Minibinder variants against cytokinin riboside 5'-monophosphate phosphoribohydrolase

A phenylalanine projects from a helix of the target, near an open strand edge and a patch of aliphatic side chains. This site belongs to cytokinin riboside 5'-monophosphate phosphoribohydrolase from vascular plants, and its designed partner is a 65-residue minibinder. All structures here are computed, as is every judgment that a swap strengthens, weakens or preserves binding; nothing is measured.

Target sequence: MARRADAFIALPGGYGTMEELLEMITWSQLGFHQKPVGVLNVDGYYDCLLGLFDKGVEEGFIEASARNIVISAMNAQDLFLKMEEYVAERERVAPAPSQRWNNDCNNYDTNG

Starting binder: SNPNGRVTVRVEVKDDLDYVTVEDEDGKSIVINFGSAKARDSVRARFMGYAMELAALITDFFRRQ

The predicted pose of the binder on its target:
């Protein structure tokens, strides 16, 4: 059975890891999920990739809001704190049950 | 979620990638993807160590949410 993850974290890896990371970023950008997407940037492994994302924003290929989908830190504790803050910030911006999976929301459309 | 409920940590290799998945009793999960199953053992062990550190933080999060 396919299992839906509520968050994704990439640690250093090759093309397969990068492919999954980019897939999660793209799905968030397209609105298919609003789940946090984290990158553990051990020893600066992802510095060049994150720098390319920054360049993409500068060149206009990536919206500034889309750049913020990727949450990064150089150690596990900082990464998880940032991801918690991301979730809390999203809850603050949309405190009403406007999202179909917010805590207080019955899925409004389930009666249809 | 249950603050004292069961949390499972699974370690998997799929498509030559290492995965650590942390899941609570309600099926809420966080997936950690890294490395390559073909990487040297020392590299895999190092990043598995970071993955398990994250898994511990996630376990604590699931129990206190």
């Amino acid at each position: 059975m396919a299992r839906r993850a509520d968050a994704f974290i990439a640690l250093p890896g090759g093309y397969g890891t990068m492919e999954e990371l980019l897939e999660m970023i793209t799905w968030s950008q397209l609105g298919f999920h609003q789940k946090p997407v984290g990158v553990l940037n051990v020893d600066g492994y992802y510095d060049c990739l994150l720098g390319l994302f920054d360049k993409g924003v500068e060149e206009g290929f990536i919206e500034a809001s889309a750049r913020n989908i990727v949450i990064s830190a150089m150690n596990a504790q900082d990464l998880f704190l940032k991801m918690e803050e991301y979730v809390a910030e999203r809850e603050r911006v949309a405190p009403a049950p406007s999202q179909r999976w917010n805590n207080d929301c019955n899925n409004y459309d389930t009666n249809g | 979620s249950n603050p004292n409920g069961r949390v499972t940590v699974r370690v998997e290799v799929k498509d030559d990638l290492d995965y650590v998945t942390v899941e609570d009793e309600d099926g809420k999960s966080i997936v950690i993807n890294f490395g390559s199953a073909k990487a040297r053992d020392s590299v895999r062990a190092r990043f598995m160590g970071y993955a398990m550190e994250l898994a511990a933080l996630i376990t604590d999060f699931f129990r206190r949410q």

The binder's third strand pairs with the target backbone from Asp6 to Pro12. Alongside it, the binder's helix covers target Ile9, Leu40, Val42, Ala76 and that phenylalanine, Phe80. Each step makes one swap in the parent, meaning the best binder so far, and is compared with it.

Step 1, Ser29→Tyr, is predicted to be harmless. This position on the binder's third strand keeps its backbone hydrogen bonding to target Asp6. The tyrosine adds contact with target Arg4 and Ala5, and binder Val31 reaches target Met1, but the extra packing brings no evident benefit. The parent keeps serine.

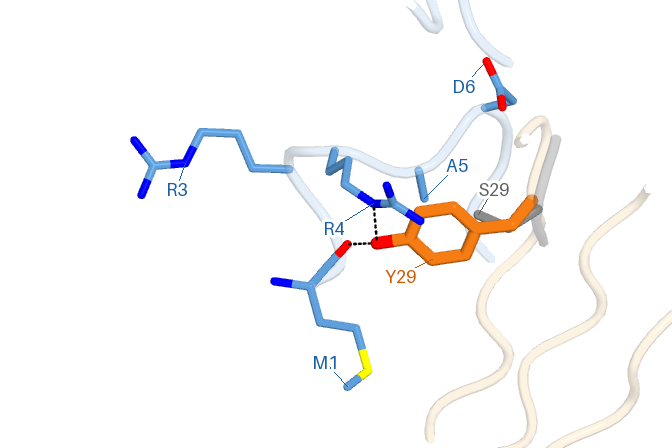
Ser29→Tyr near target Met1, Arg4, Ala5 and Asp6, with the old side chain gray, the new one orange and target residues blue. Dashes in these pictures mark polar contacts in a single prediction; the text counts only contacts that most of the models share.

Step 2, Phe61→Tyr, is expected to help. Both rings, near the end of the binder's helix, lie against target Phe80 and Glu84. A hydroxyl may suit the polar surroundings of the glutamate, although no new hydrogen bond appears to confirm this. Tyr61 is carried forward.

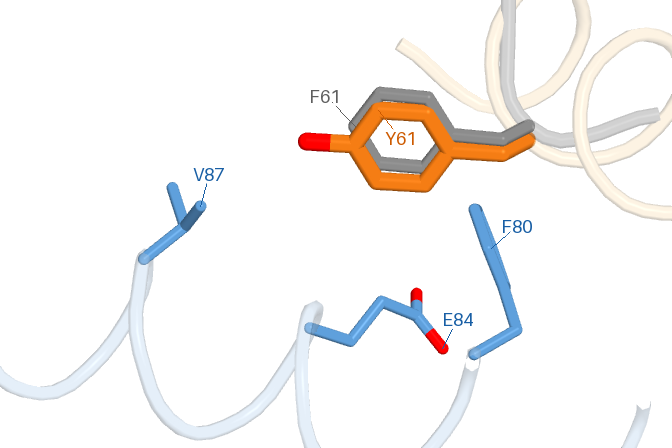
Phe61→Tyr with target Phe80, Glu84 and Val87.

Step 3, Ser29→Thr, leaves predicted binding about the same. Threonine, a branched residue common in strands, retains the bonding to target Asp6 and extends the backbone pairing to target Ala7. Meanwhile binder Ile30 loses touch with target Ile9, so the changes may cancel. The swap is not kept.

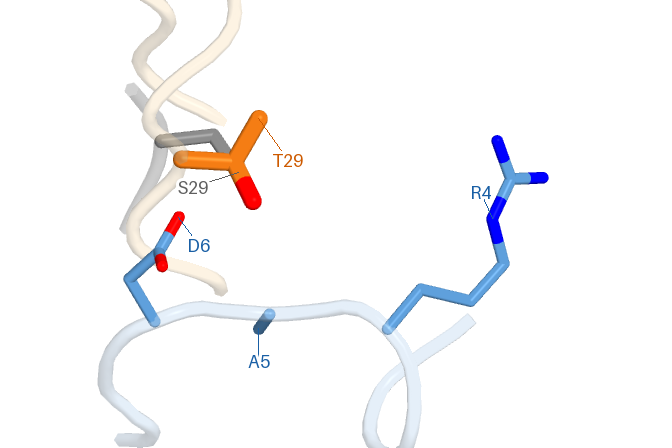
Ser29→Thr beside target Arg4, Ala5 and Asp6.

With Phe47→Asn, step 4 is predicted to bind far better. On the binder's helix, phenylalanine rests against target Pro12, whereas asparagine hydrogen-bonds to that proline's backbone and contacts target Leu11. Elsewhere, binder Asn33 gains a hydrogen bond to target Glu20 and binder Tyr50 reaches Leu11, while binder Gly35 gives up its backbone bond to Pro12. The small amide probably satisfies the loop's backbone and lets neighboring residues settle closer. This variant becomes the parent.

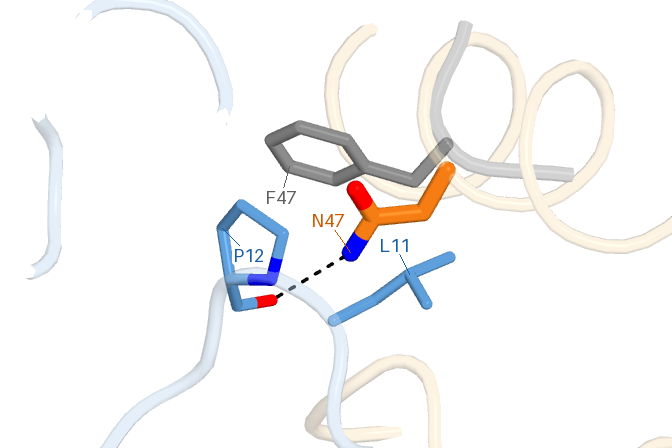
Phe47→Asn with target Leu11 and Pro12.

Step 5, Leu54→Trp, gives a far poorer predicted binder. Leucine sits midway along the binder's helix, against target Ile9 and Ala76. The tryptophan variant cannot be placed reliably on the target, so its contacts are unknown. A likely reading is that the double ring is too bulky for this space. Leu54 stays.

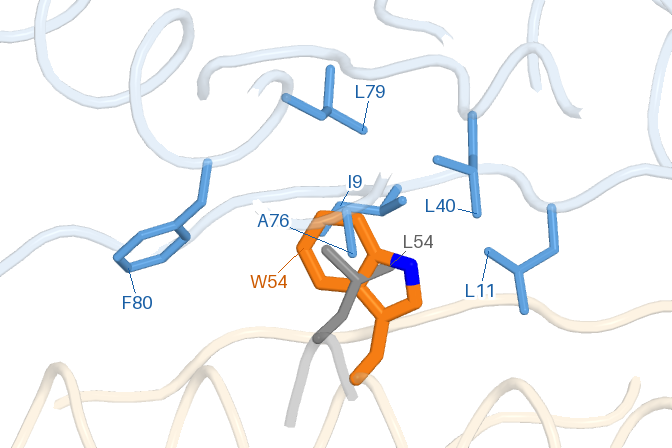
Leu54→Trp among target Ile9, Leu11, Leu40, Ala76, Leu79 and Phe80.

In step 6, Ile58→Leu is expected to hurt. Either side chain reaches from the binder's helix to target Phe80, so the contacts alone do not explain the loss. The two are the same size but branch differently, and isoleucine may fit the ring more closely. The parent retains it.

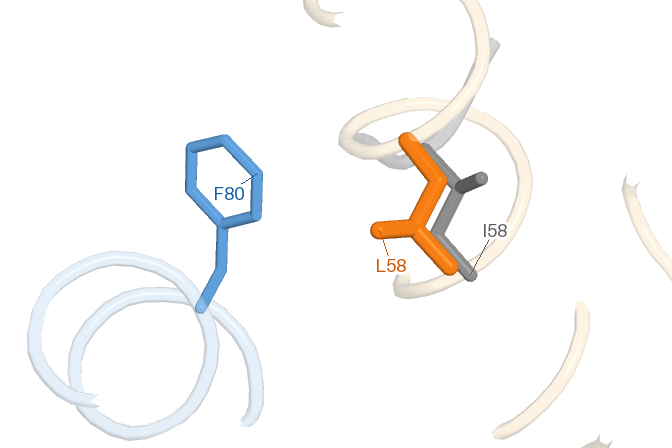
Ile58→Leu against target Phe80.

Leu57→Met, step 7, is predicted to be neutral. Methionine meets the same target residues as leucine: Ala76, Gln77 and Phe80. This part of the contact between helices seems to accept a more flexible hydrophobic chain without gaining from it. The parent is unchanged.

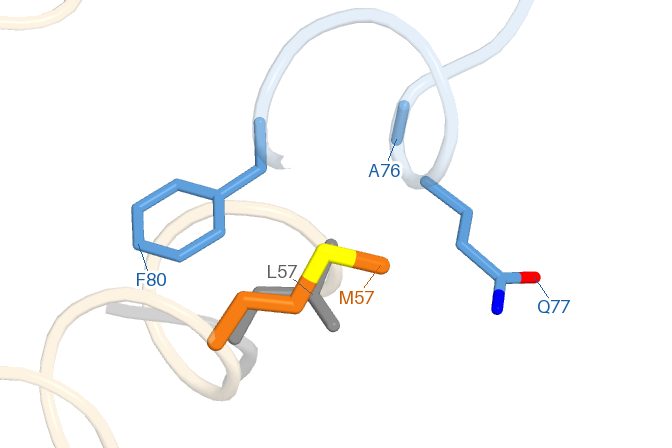
Leu57→Met facing target Ala76, Gln77 and Phe80.

Step 8, Tyr50→Met, is expected to be a weaker binder. From the binder's helix, tyrosine spans target Leu11, Leu40 and Val42. Methionine holds on to Leu40 and Val42 but lets go of Leu11. Trading a rigid ring for a flexible chain may carry a cost, though this swap alone cannot establish the cause. It is dropped.

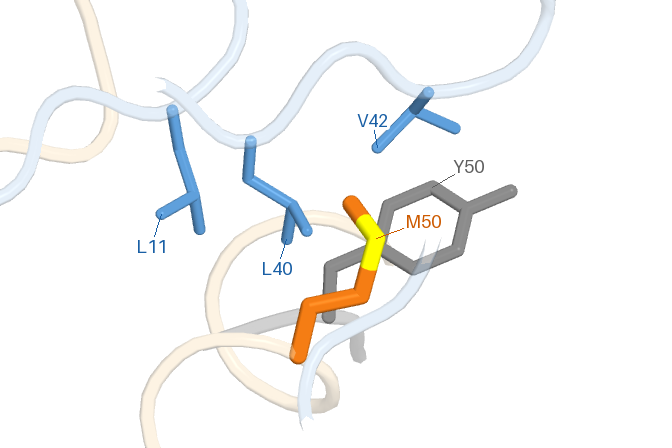
Tyr50→Met with target Leu11, Leu40 and Val42.

Step 9, Tyr50→Ala, is predicted to bind worse. Alanine only grazes target Leu11 and Leu40 and no longer reaches Val42. A methyl group is presumably too short to cover this hydrophobic patch, and tyrosine remains in the parent.

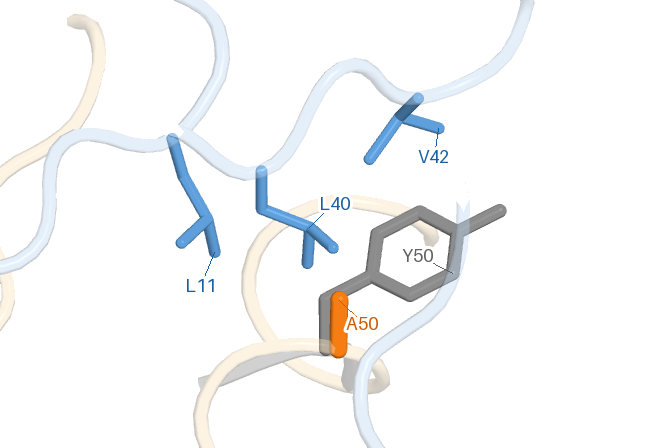
Tyr50→Ala near target Leu11, Leu40 and Val42.

For step 10, Tyr50→Glu is predicted to be harmless. Glutamate lies against target Leu40 and Val42, perhaps through the nonpolar stem of its side chain, and lacks tyrosine's contact with target Leu11. Methionine has that same pattern, so losing Leu11 cannot by itself explain methionine's result. The parent stands.

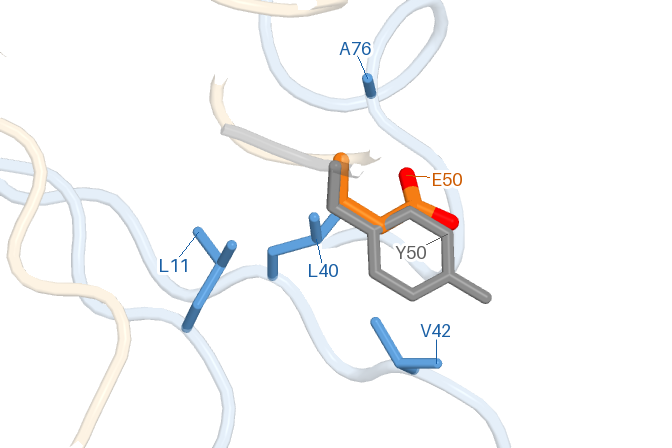
Tyr50→Glu with target Leu11, Leu40, Val42 and Ala76.

Step 11, Arg46→Lys, is expected neither to help nor to hurt. In the parent, this arginine on the binder's helix only brushes target Asp43, while lysine forms a salt bridge with it. Charge pairs at an interface rim compete with water, which may be why this one adds so little. Arginine is retained.

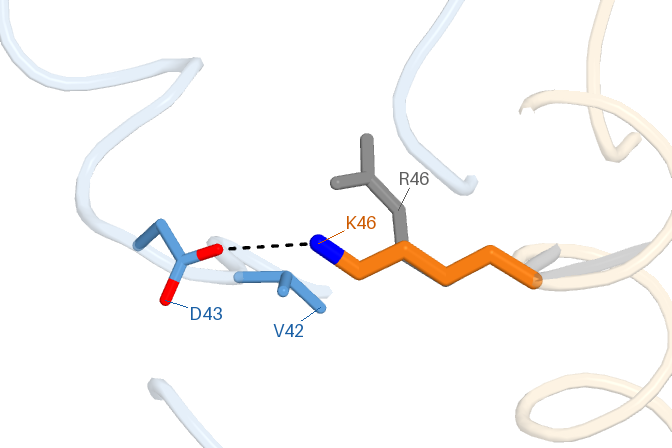
Arg46→Lys beside target Val42 and Asp43.

With Leu57→Ile, step 12 is predicted to bind about as well as the parent. Isoleucine preserves the contacts with target Ala76, Gln77 and Phe80, and binder Ile30 now also touches Phe80. Since leucine, methionine and isoleucine fare alike, exact shape appears to matter less here than at binder position 58. Leucine stays.

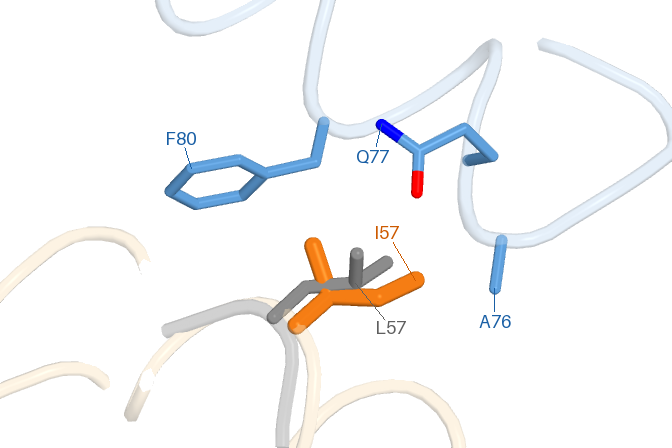
Leu57→Ile facing target Ala76, Gln77 and Phe80.

Step 13, Asn33→His, is predicted to be very harmful. Asparagine, on the binder's third strand, pairs through its backbone with target Ile9 and Leu11, rests on target Phe8 and Thr17, and hydrogen-bonds to target Thr17 and Glu20. Histidine keeps most of this but presses against Glu20 without bonding to it. Binder Tyr19 also loses its packing with Glu20, and binder Ile32 with Ile9, although the backbone of binder Gly35 gains a bond to Thr17. The larger ring plausibly disturbs a closely fitted polar network. Asn33 is kept.

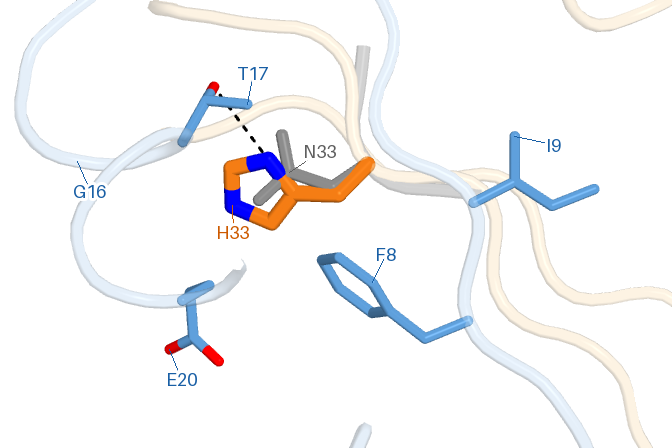
Asn33→His among target Phe8, Ile9, Gly16, Thr17 and Glu20.

Step 14, Tyr50→Leu, gives a comparable predicted binder. Leucine covers target Leu40 and Val42 but not Leu11, again suggesting that an aromatic ring is optional. The contacts do not show why leucine and glutamate are tolerated while methionine is not. The swap is not carried forward.

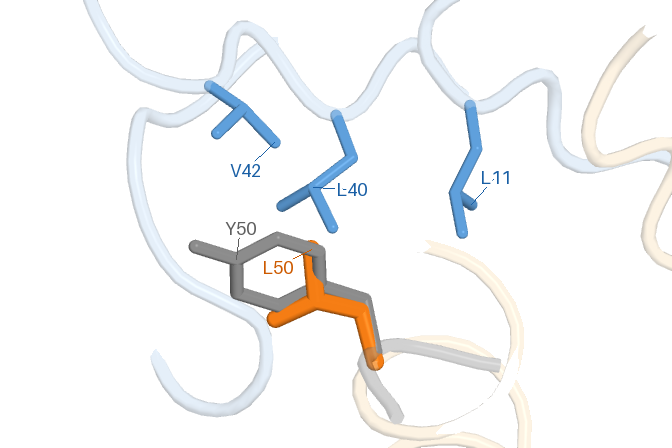
Tyr50→Leu with target Leu11, Leu40 and Val42.

In step 15, Ile32→Leu is expected to hurt. Isoleucine on the binder's third strand touches target Ile9 and Leu11, whereas leucine reaches only Ile9. Binder Tyr50 also parts from Leu11, and a new backbone bond from binder Gly35 to target Thr17 does not compensate. Isoleucine's branch close to the backbone probably suits both the strand and this surface, and the parent keeps it.

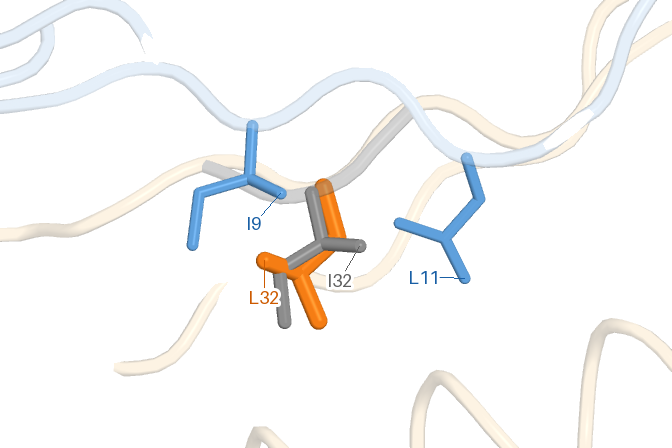
Ile32→Leu against target Ile9 and Leu11.

Step 16, Phe34→Ala, is expected to be a stronger binder. The phenylalanine, on the binder's third strand, leans on target Leu11, while alanine makes only glancing contact with target Leu11 and Pro12. Farther along the strand, binder Val31 picks up target Ala2. Removing the ring may relieve crowding beside the target loop, but the contacts offer no clear explanation. Ala34 joins the parent.

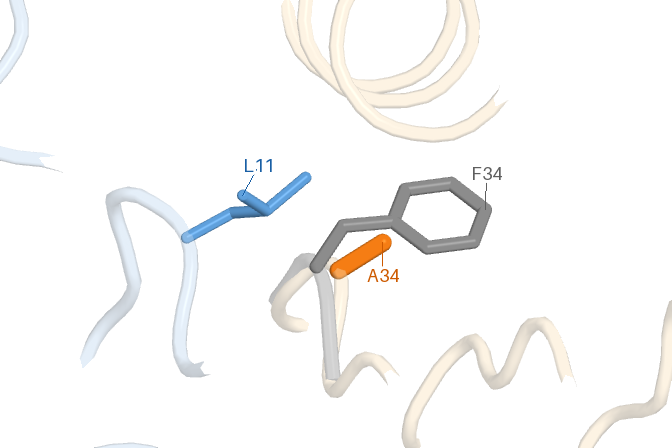
Phe34→Ala beside target Leu11.

Ile30→Val, step 17, is predicted to be harmless. The shorter strand residue still meets target Ala7 and Ile9. Binder Tyr19 gains contact with target Met1 and binder Ser29 pairs with the Ala7 backbone, while binder Leu57 loses target Ala76. Isoleucine's extra carbon seems dispensable, but with no gain the parent stays as it is.

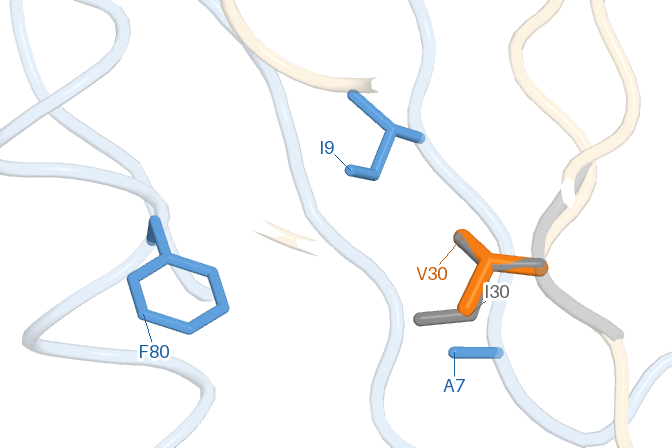
Ile30→Val with target Ala7, Ile9 and Phe80.

Step 18, Ala56→Pro, is expected to make little difference. Neither residue has a lasting contact with the target, though nearby binder Glu53 loses its hold on target Ala76. Proline usually strains a helix, so this result should not be read as general tolerance for it. Alanine remains.

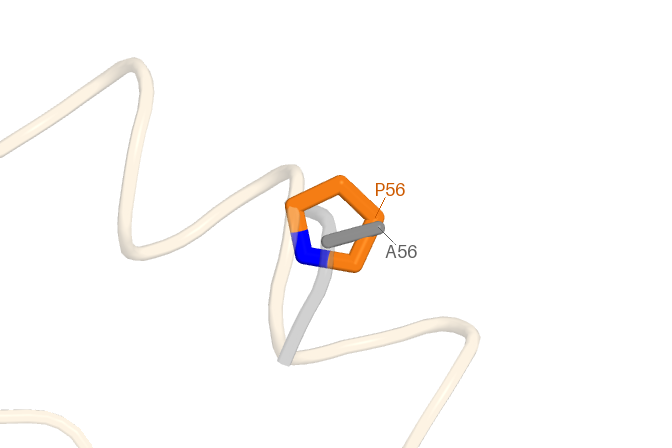
Ala56→Pro, with no target residue near enough to be drawn.

With Ser29→Asp, step 19 is predicted to bind much like the parent. Aspartate keeps the bonding to target Asp6, adds a side-chain hydrogen bond to its backbone, touches target Ala5 and pairs with target Ala7. It also brings a negative charge close to that of Asp6, which may offset these additions. The swap is not adopted.

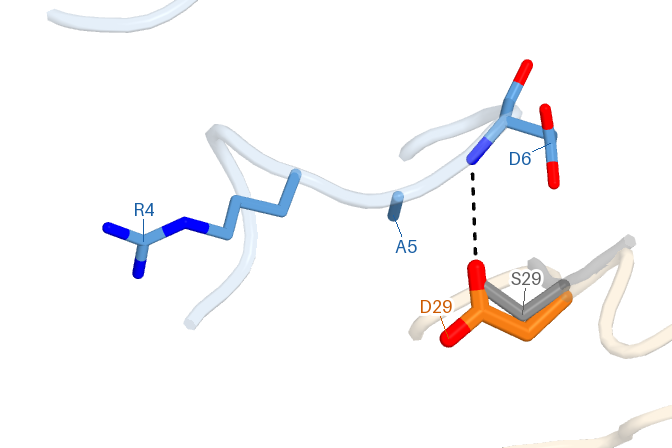
Ser29→Asp beside target Arg4, Ala5 and Asp6.

The best design of the series is the step 16 variant, which carries Phe34→Ala + Phe47→Asn + Phe61→Tyr. It is predicted to bind far better than the start, and its interface is modelled with confidence.

Final binder: SNPNGRVTVRVEVKDDLDYVTVEDEDGKSIVINAGSAKARDSVRARNMGYAMELAALITDYFRRQ

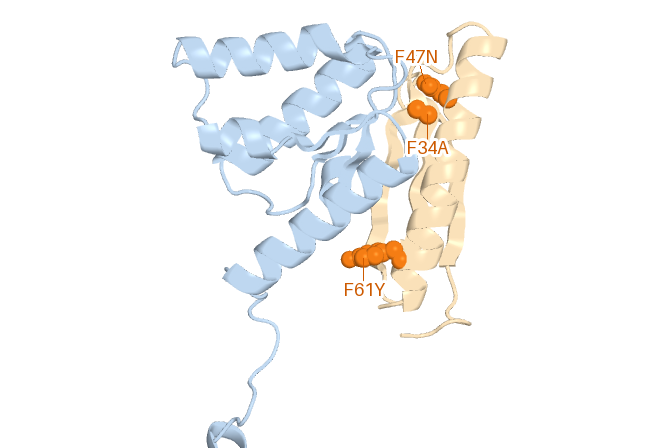
The whole final complex, with the target pale blue, the binder pale orange and side chains that differ from the start as orange spheres.

Against this target, the predictions favor a binder that pairs a strand with the open edge and lays a helix over the adjoining hydrophobic surface. Binder positions 29, 31 and 33 supply the backbone pairing, and position 29 accepts varied side chains. Residues branched near the backbone suit the positions between them: isoleucine or valine at 30, and isoleucine at 32, facing target Ile9 and Leu11. Small side chains are favored around the target's Pro12 loop and the helix after it. Binder Asn33 bonds to target Thr17 and Glu20, binder Asn47 bonds to the loop backbone, and alanine is preferred to phenylalanine at binder position 34.

Along the binder's helix, the predictions favor Leu54 over target Ile9 and Ala76, with a medium-sized hydrophobic residue at 57, isoleucine at 58 and tyrosine at 61 gathered around target Phe80. Binder position 50 covers target Leu40 and Val42 and fares about equally with tyrosine, leucine or glutamate. Binder Arg64 forms a salt bridge with target Glu84, but no swap tests its worth.

The binder swaps predicted to cost most are tryptophan at 54 and histidine at 33. Also disfavored are phenylalanine at 47, leucine at 32 or 58, and alanine or methionine at 50. Extra contacts at the rim do little for predicted binding, which appears to depend more on side-chain fit and well-placed hydrogen bonds.